A nanobody against a DNA ligase D 3'-phosphoesterase domain

The binder covered a surface where several strands, a short helix and their neighboring loops meet, mixing aromatic and other nonpolar side chains with histidines and charged groups. The target was a DNA ligase D 3'-phosphoesterase domain-containing protein from Planctomycetota, and the binder a 115-residue nanobody. All structures and binding outcomes here came from computational prediction, and none was measured.

Target sequence: MNGNRFVVQEHTTPEGIHWDLMLERDGVLLTFRLEDEPAQSLGHTVRAVKIFDHPLRFLTYEGPVQKGTGNVRIADRGAYECRSQSEDLLALALDGIVLRGDFTLTRIEGDEWRFSAQNAHERG

Starting nanobody: QVQLQESGGGLVQPGGSLRLSCAASGSTIDDYMMGWYRQPPGKQREWVATIDFSGNKSYADSVKGRFAISRDNAKNTVYLQMNDLKPEDTAVYYCNAFTYEAESWGQGTQVTVSS

The predicted pose of the binder on its target:
């Protein structure tokens, strides 16, 4: 079981900005494209789309990507633990700068997922 | 829009060697991250090796020390040298070319290591 790092890459394109949550697993980055800024997952469920795995290079790379596809910047990074997993569920402990605590990724249908902090609405 | 064609697969005895090639066309591979994946019979496709556009190489634990990925940008080709092959290496091997927004796959080449 090698690697337990994650990043959130902020990808700025000519058409807009999106964020990709990337989880190191088995020599690649399991990647979920988030519909909102990562911080929104602290307060409510964020829709995500599972996309193709990304190379480990993106754990550290910032800058331009191939011509016409924009630039990436690391918006969050840290370690993670996968507390449990199935085909439809990842229960994660994230130790990032923005994303810290217990989170779930839950598959709704096909490549459509939801991402949220566990017990997010109990904020004291 | 790069197109990829693998070759060099075949039937080999345990302990043998094969060299897979992945010829690219439609675009140069200089800026691409290139990789090899494999799909064993009845299993999901799994990552084998990656070589990035800076030449940095990574390998799955199951193949470290036995496989070597390389790229020849002048020939627009990526290679996978596979040594000390084991029955567990039996799979369809796929070449992959990666950009941040998209990936391209070859059609695959069968490698069979029979005991």
């Amino acid at each position: 079981m090698n690697g337990n790092r994650f990043v959130v890459q902020e990808h700025t394109t000519p058409e807009g900005i999106h964020w990709d949550l990337m989880l190191e697993r088995d020599g690649v980055l399991l990647t979920f494209r988030l519909e909102d800024e990562p911080a929104q997952s602290l307060g409510h469920t964020v829709r995500a789309v599972k996309i193709f795995d990304h190379p480990l290079r993106f754990l550290t790379y910032e800058g331009p990507v191939q011509k016409g596809t924009g630039n990436v910047r690391i918006a969050d990074r840290g370690a993670y633990e996968c507390r449990s997993q199935s085909e439809d569920l990842l229960a994660l402990a994230l130790d990032g700068i923005v994303l810290r605590g217990d989170f779930t990724l839950t598959r709704i249908e096909g490549d459509e997922w939801r991402f949220s902090a566990q017990n997010a609405h109990e904020r004291g | 829009q790069v197109q990829l064609q693998e070759s060099g697969g075949g039937l080999v005895q345990p302990g043998g060697s094969l060299r897979l090639s992945c010829a690219a066309s439609g675009s140069t591979i200089d800026d691409y991250m290139m990789g090899w994946y494999r799909q064993p019979p009845g299993k999901q496709r799994e990552w084998v090796a990656t070589i990035d556009f800076s030449g940095n190489k990574s390998y799955a634990d199951s193949v470290k020390g036995r496989f070597a990925i390389s790229r020849d940008n002048a020939k627009n080709t990526v290679y996978l040298q596979m040594n000390d092959l084991k029955p567990e290496d039996t799979a369809v091997y796929y070449c992959n070319a990666f950009t941040y927004e998209a990936e391209s796959w070859g059609q695959g080449t069968q490698v069979t290591v029979s005991s």

Residues are numbered sequentially along each chain, without an antibody numbering scheme. Every substitution was in the nanobody, and each mutant was built on and compared with the template, the best design up to that point.

M33F, in CDR1, was predicted to stabilize the complex. The methionine had lain against target P55, R57 and F58, and the phenylalanine kept the last two. A rigid ring may suit the flat faces of arginine and phenylalanine better than a flexible chain does. This mutant became the template.

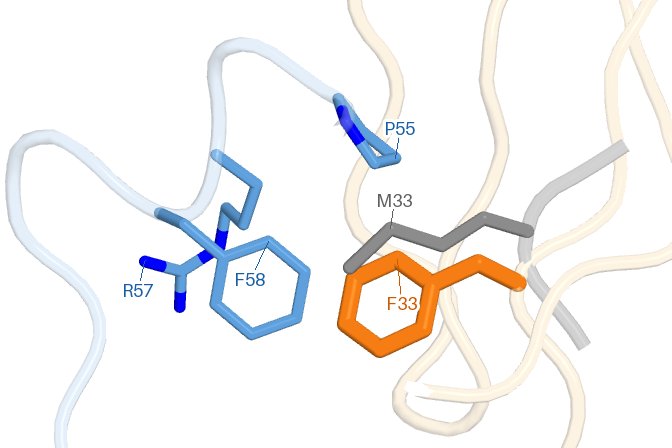
M33F beside target P55, R57 and F58, with the old side chain gray, the new one orange and target residues blue. Each close-up shows one of several predicted models, with close polar atoms joined by dashes; the description keeps to bonds found in a majority of the models.

E101A, in CDR3, scored below the template. The glutamate had formed a salt bridge with target R33 and a hydrogen bond with target H11, whereas alanine only grazed target F52. Binder Y100 also lost its backbone hydrogen bond to target H54, so the acid may have helped position the loop.

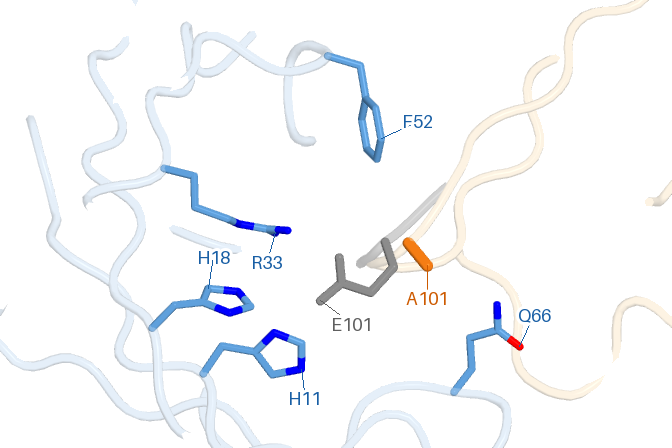
E101A with target H11, R33 and F52.

With F98W, also in CDR3, predicted affinity decreased sharply. The phenylalanine had nestled among target F52, H54, P55 and F58, and the tryptophan mutant could not be placed reliably on the target. The larger ring may have been too bulky for this patch.

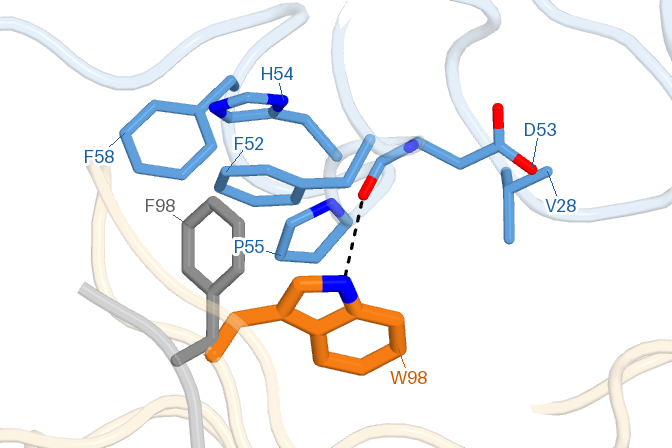
F98W among target F52, H54, P55 and F58.

Shortening another CDR3 side chain by E103D was computed to be unfavorable. Both acids rested on target F52, but binder Y100 stopped packing against target D20. Losing one methylene may have shifted the loop, though the contacts gave no firm explanation.

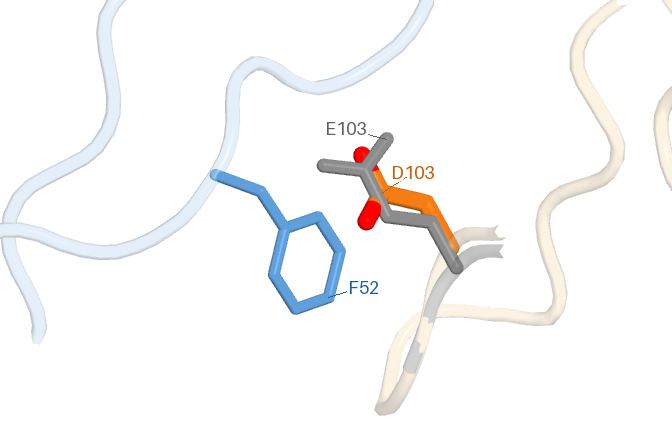
E103D next to target F52.

E101Y was predicted to destabilize the complex strongly, and no dependable binding arrangement emerged. Like alanine, tyrosine lacks the charge to pair with target R33, and its bulk may have added a second problem. The template kept its glutamate.

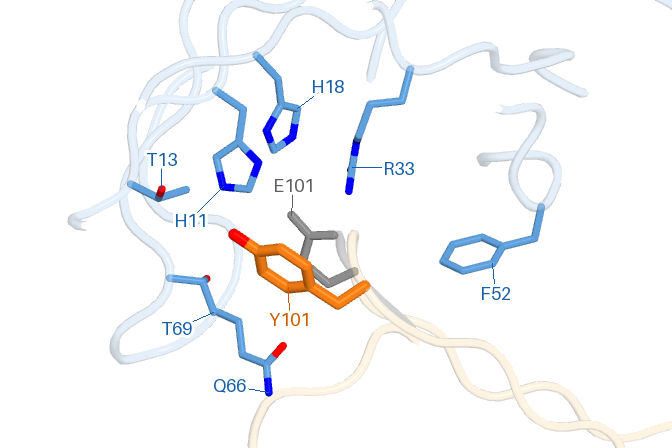
E101Y with target H11, H18 and R33.

D31E in CDR1, S58M in CDR2 and F98M in CDR3 together greatly improved predicted binding. Binder E31 kept the aspartate's hydrogen bond to the backbone of target K67 and now also packed and hydrogen-bonded with target Q66. Binder M58 reached target L56, where serine had made no consistent contact. Binder M98 retained only target F52 and P55 of the ring's four partners. The gain could not be assigned to any one substitution, and all three entered the template.

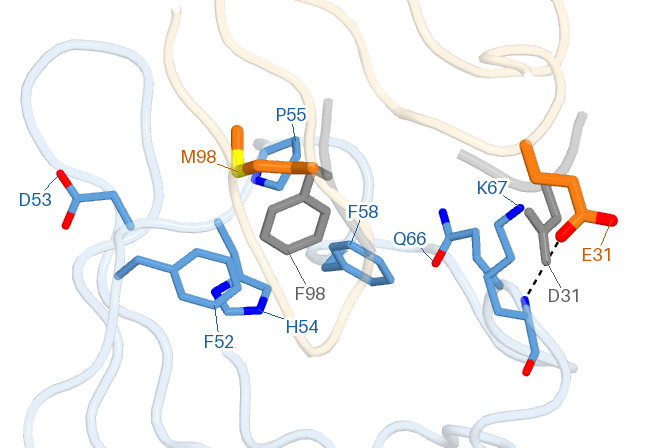
F98M and D31E with target F52, P55, Q66 and K67.

The mutant combining S27A, F53V and Y100F scored far below this template and had no trustworthy docked structure. In CDR1, S27 had hydrogen-bonded to target K67, and in CDR2, F53 had leaned on target Y61. Binder Y100 had sat among target H11, M22, H54, F58, V65 and V72 while hydrogen-bonding to target D20. Removing two hydroxyls and a ring offered several possible causes.

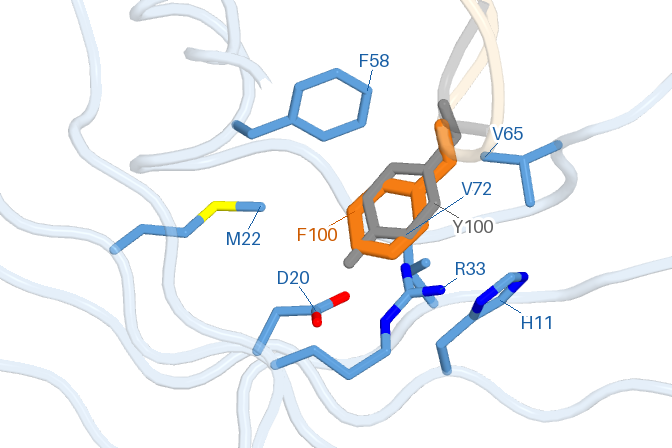
Y100F with target H11, D20, M22, F58, V65 and V72.

Y32D, M58V and E103W were jointly computed to be highly unfavorable, again leaving the binder's position uncertain. The original residues had packed against target K67, L56 and F52, respectively. Two shorter side chains may have left gaps, or the tryptophan may have crowded the interface.

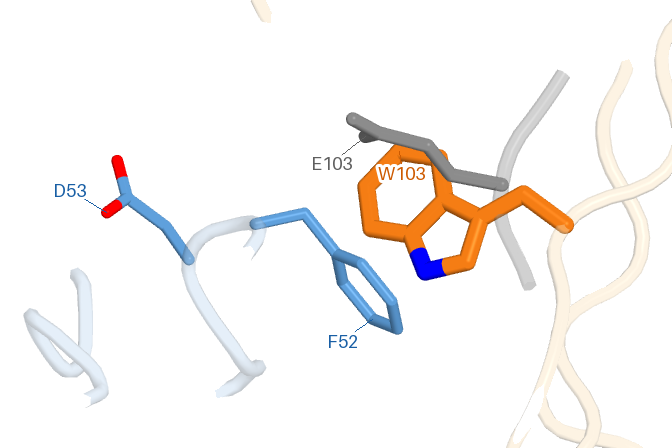
E103W near target F52 and D53.

Predicted affinity also decreased steeply with E31T, M98Y and Y100Q, for which no convincing complex was modelled. This mutant removed the glutamate beside target Q66 and K67, put a polar ring by target F52 and P55, and took away the tyrosine that reached target D20. Their separate costs were unknown.

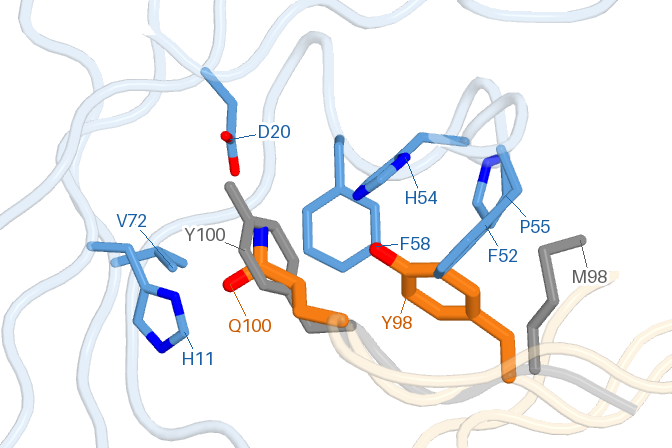
Y100Q and M98Y with target H11, D20, F52 and P55.

A102T, in CDR3, left predicted binding essentially unchanged. Alanine and threonine both merely brushed target F52, which suggested a position at the margin of the interface. The template stayed as it was.

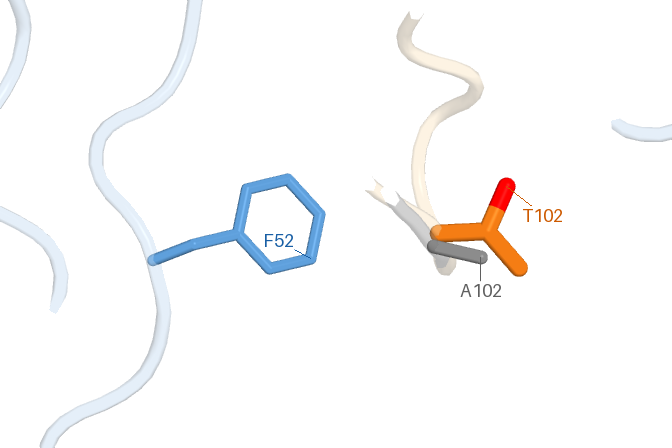
A102T beside target F52.

T99D, in CDR3, was predicted to stabilize the complex substantially. The threonine had packed against target Q66, and the aspartate added a hydrogen bond between their two backbones. Elsewhere, binder F33 gained contact with target Y61, framework W47 with target L56, and binder M58 with target R57, while binder E31 lost its hydrogen bonds and its packing on target Q66. The benefit probably came from a broader resettling of the nanobody, since the new acid formed no salt bridge. This mutant became the template.

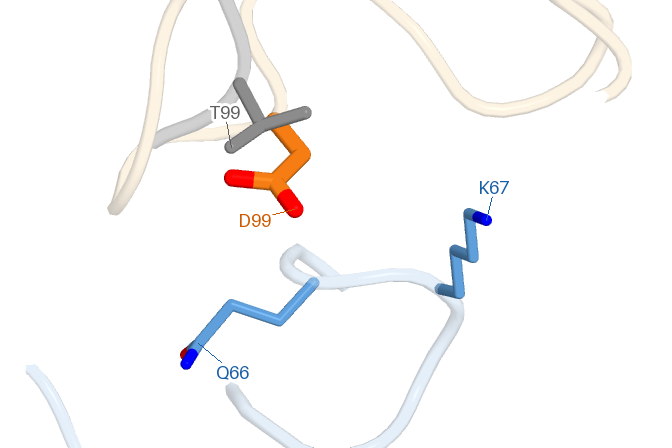
T99D with target Q66 and K67.

D52N, in CDR2, greatly reduced predicted binding. The aspartate had formed a salt bridge with target R57, which the asparagine scarcely reached. Because the two side chains are nearly the same size, the missing negative charge was the likely cause.

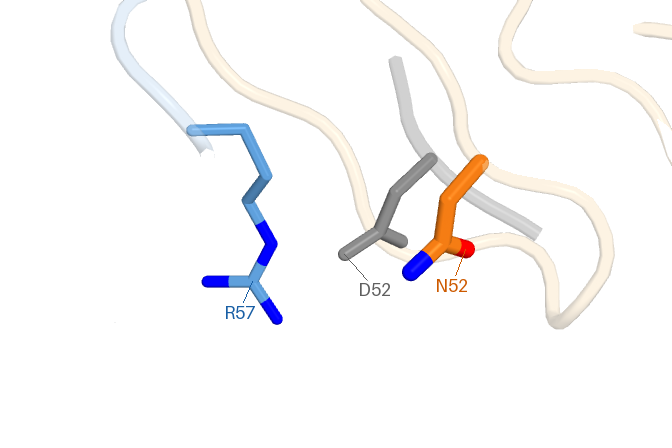
D52N facing target R57.

The reversion M98F scored far below the template. By this stage the methionine touched target F52, H54, P55 and F58, and phenylalanine touched the same four. However, binder D99 lost its packing on target Q66, and binder Y100 its backbone hydrogen bond to target H54. Flexible methionine seemed to fill the patch while letting the rest of CDR3 settle, at least in this background.

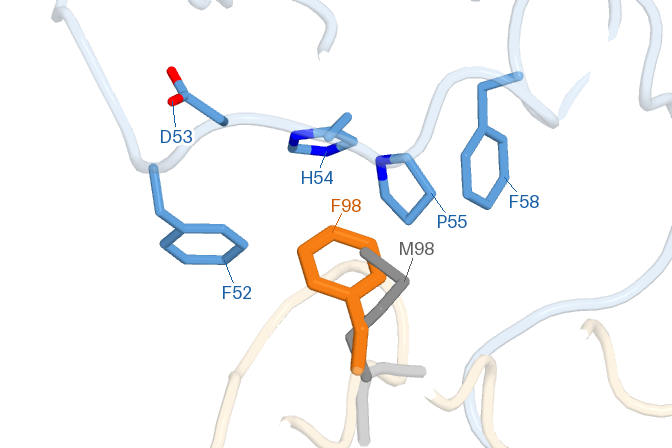
M98F among target F52, H54, P55 and F58.

With Y32L, predicted affinity stayed about level. The tyrosine had lain against target K67 and the leucine hardly touched it, so that contact apparently contributed little. The template retained tyrosine.

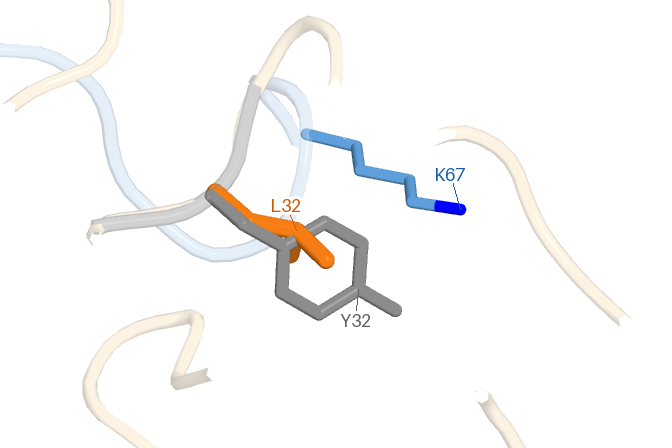
Y32L next to target K67.

Combining Y32L with F33M and D99L was computed to be very unfavorable, and the model found no secure placement. Binder F33 had covered target R57, F58 and Y61, and binder D99 had held target Q66. Since Y32L alone was neutral, the other two substitutions were the likelier causes, though they were not separated.

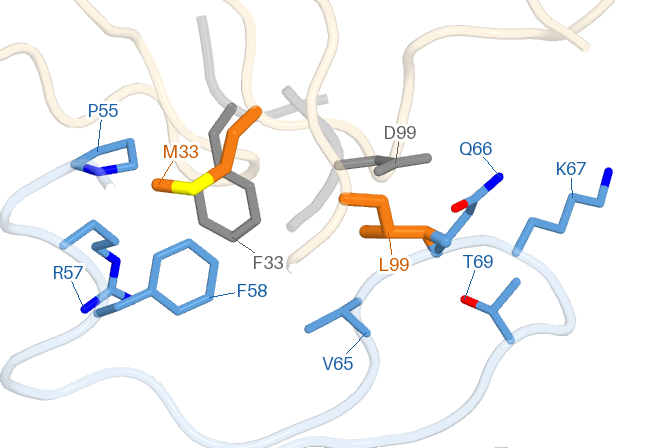
F33M and D99L with target R57, F58, Q66 and K67.

F53W, M98V and E103L together were predicted to destabilize the complex severely. Binder W53 still met target Y61, and binder L103 still met target F52. The shorter binder V98 kept target F52 and P55 but lost H54 and F58, and binder M58 came away from target R57. Looser packing was plausible, but no substitution could be singled out.

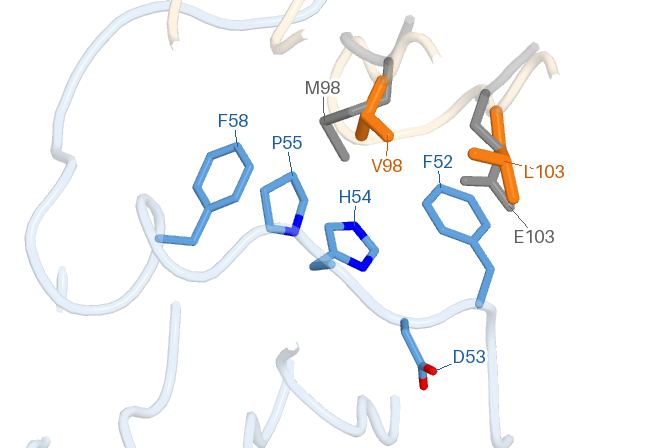
M98V and E103L with target F52, H54, P55 and F58.

Predicted binding was much reduced by F33W, D52E and F53E. Binder E52 preserved the salt bridge to target R57. Binder W33 kept target R57 and F58 but traded Y61 for P55, and binder E53 made only glancing contact with Y61. Losing both aromatic contacts with that target tyrosine may have mattered, and keeping the charge pair was not enough.

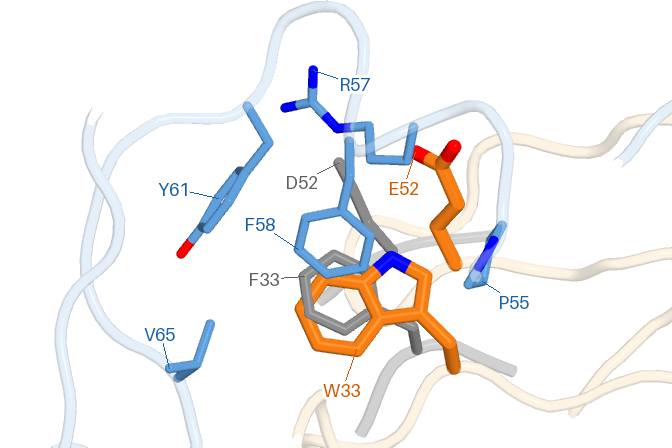
F33W and D52E with target P55, R57, F58 and Y61.

The best design overall was the T99D mutant, which carried D31E, M33F, S58M, F98M and T99D. It scored far above the starting nanobody, with a confidently predicted interface.

Final nanobody: QVQLQESGGGLVQPGGSLRLSCAASGSTIDEYFMGWYRQPPGKQREWVATIDFSGNKMYADSVKGRFAISRDNAKNTVYLQMNDLKPEDTAVYYCNAMDYEAESWGQGTQVTVSS

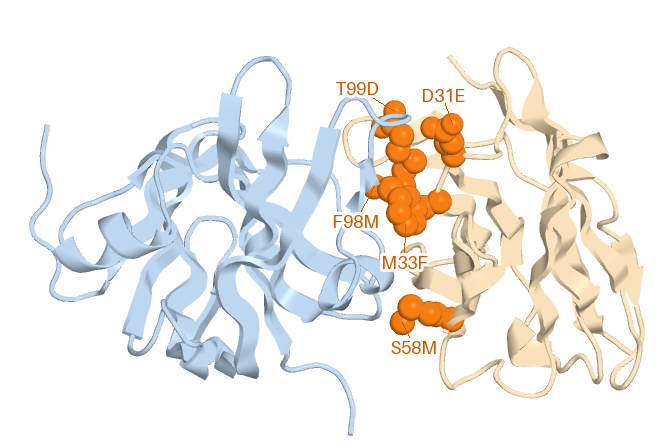
The final complex, with the target pale blue, the binder pale orange and side chains that differ from the start as orange spheres.

On this target, the predictions favored nonpolar packing flanked by well-placed acids. In CDR3, that meant flexible methionine at 98 against target F52, H54, P55 and F58, aspartate at 99 beside target Q66, glutamate at 101 paired with target R33, and glutamate over aspartate at 103. Binder Y100 reached the most target residues and hydrogen-bonded to target D20, although it was replaced only alongside other substitutions.

Around the target's helix, they favored phenylalanine at binder position 33 and a negative charge at 52 for target R57. Binder F53 on target Y61 and binder M58 on target L56 and R57 completed that surface, but neither was tested alone. Binder positions 32 and 102 each tolerated a modest change. The predictions argued against aromatic rings at 98, removing the charge at 52 or 101, and, more tentatively, giving up the packing against target Y61.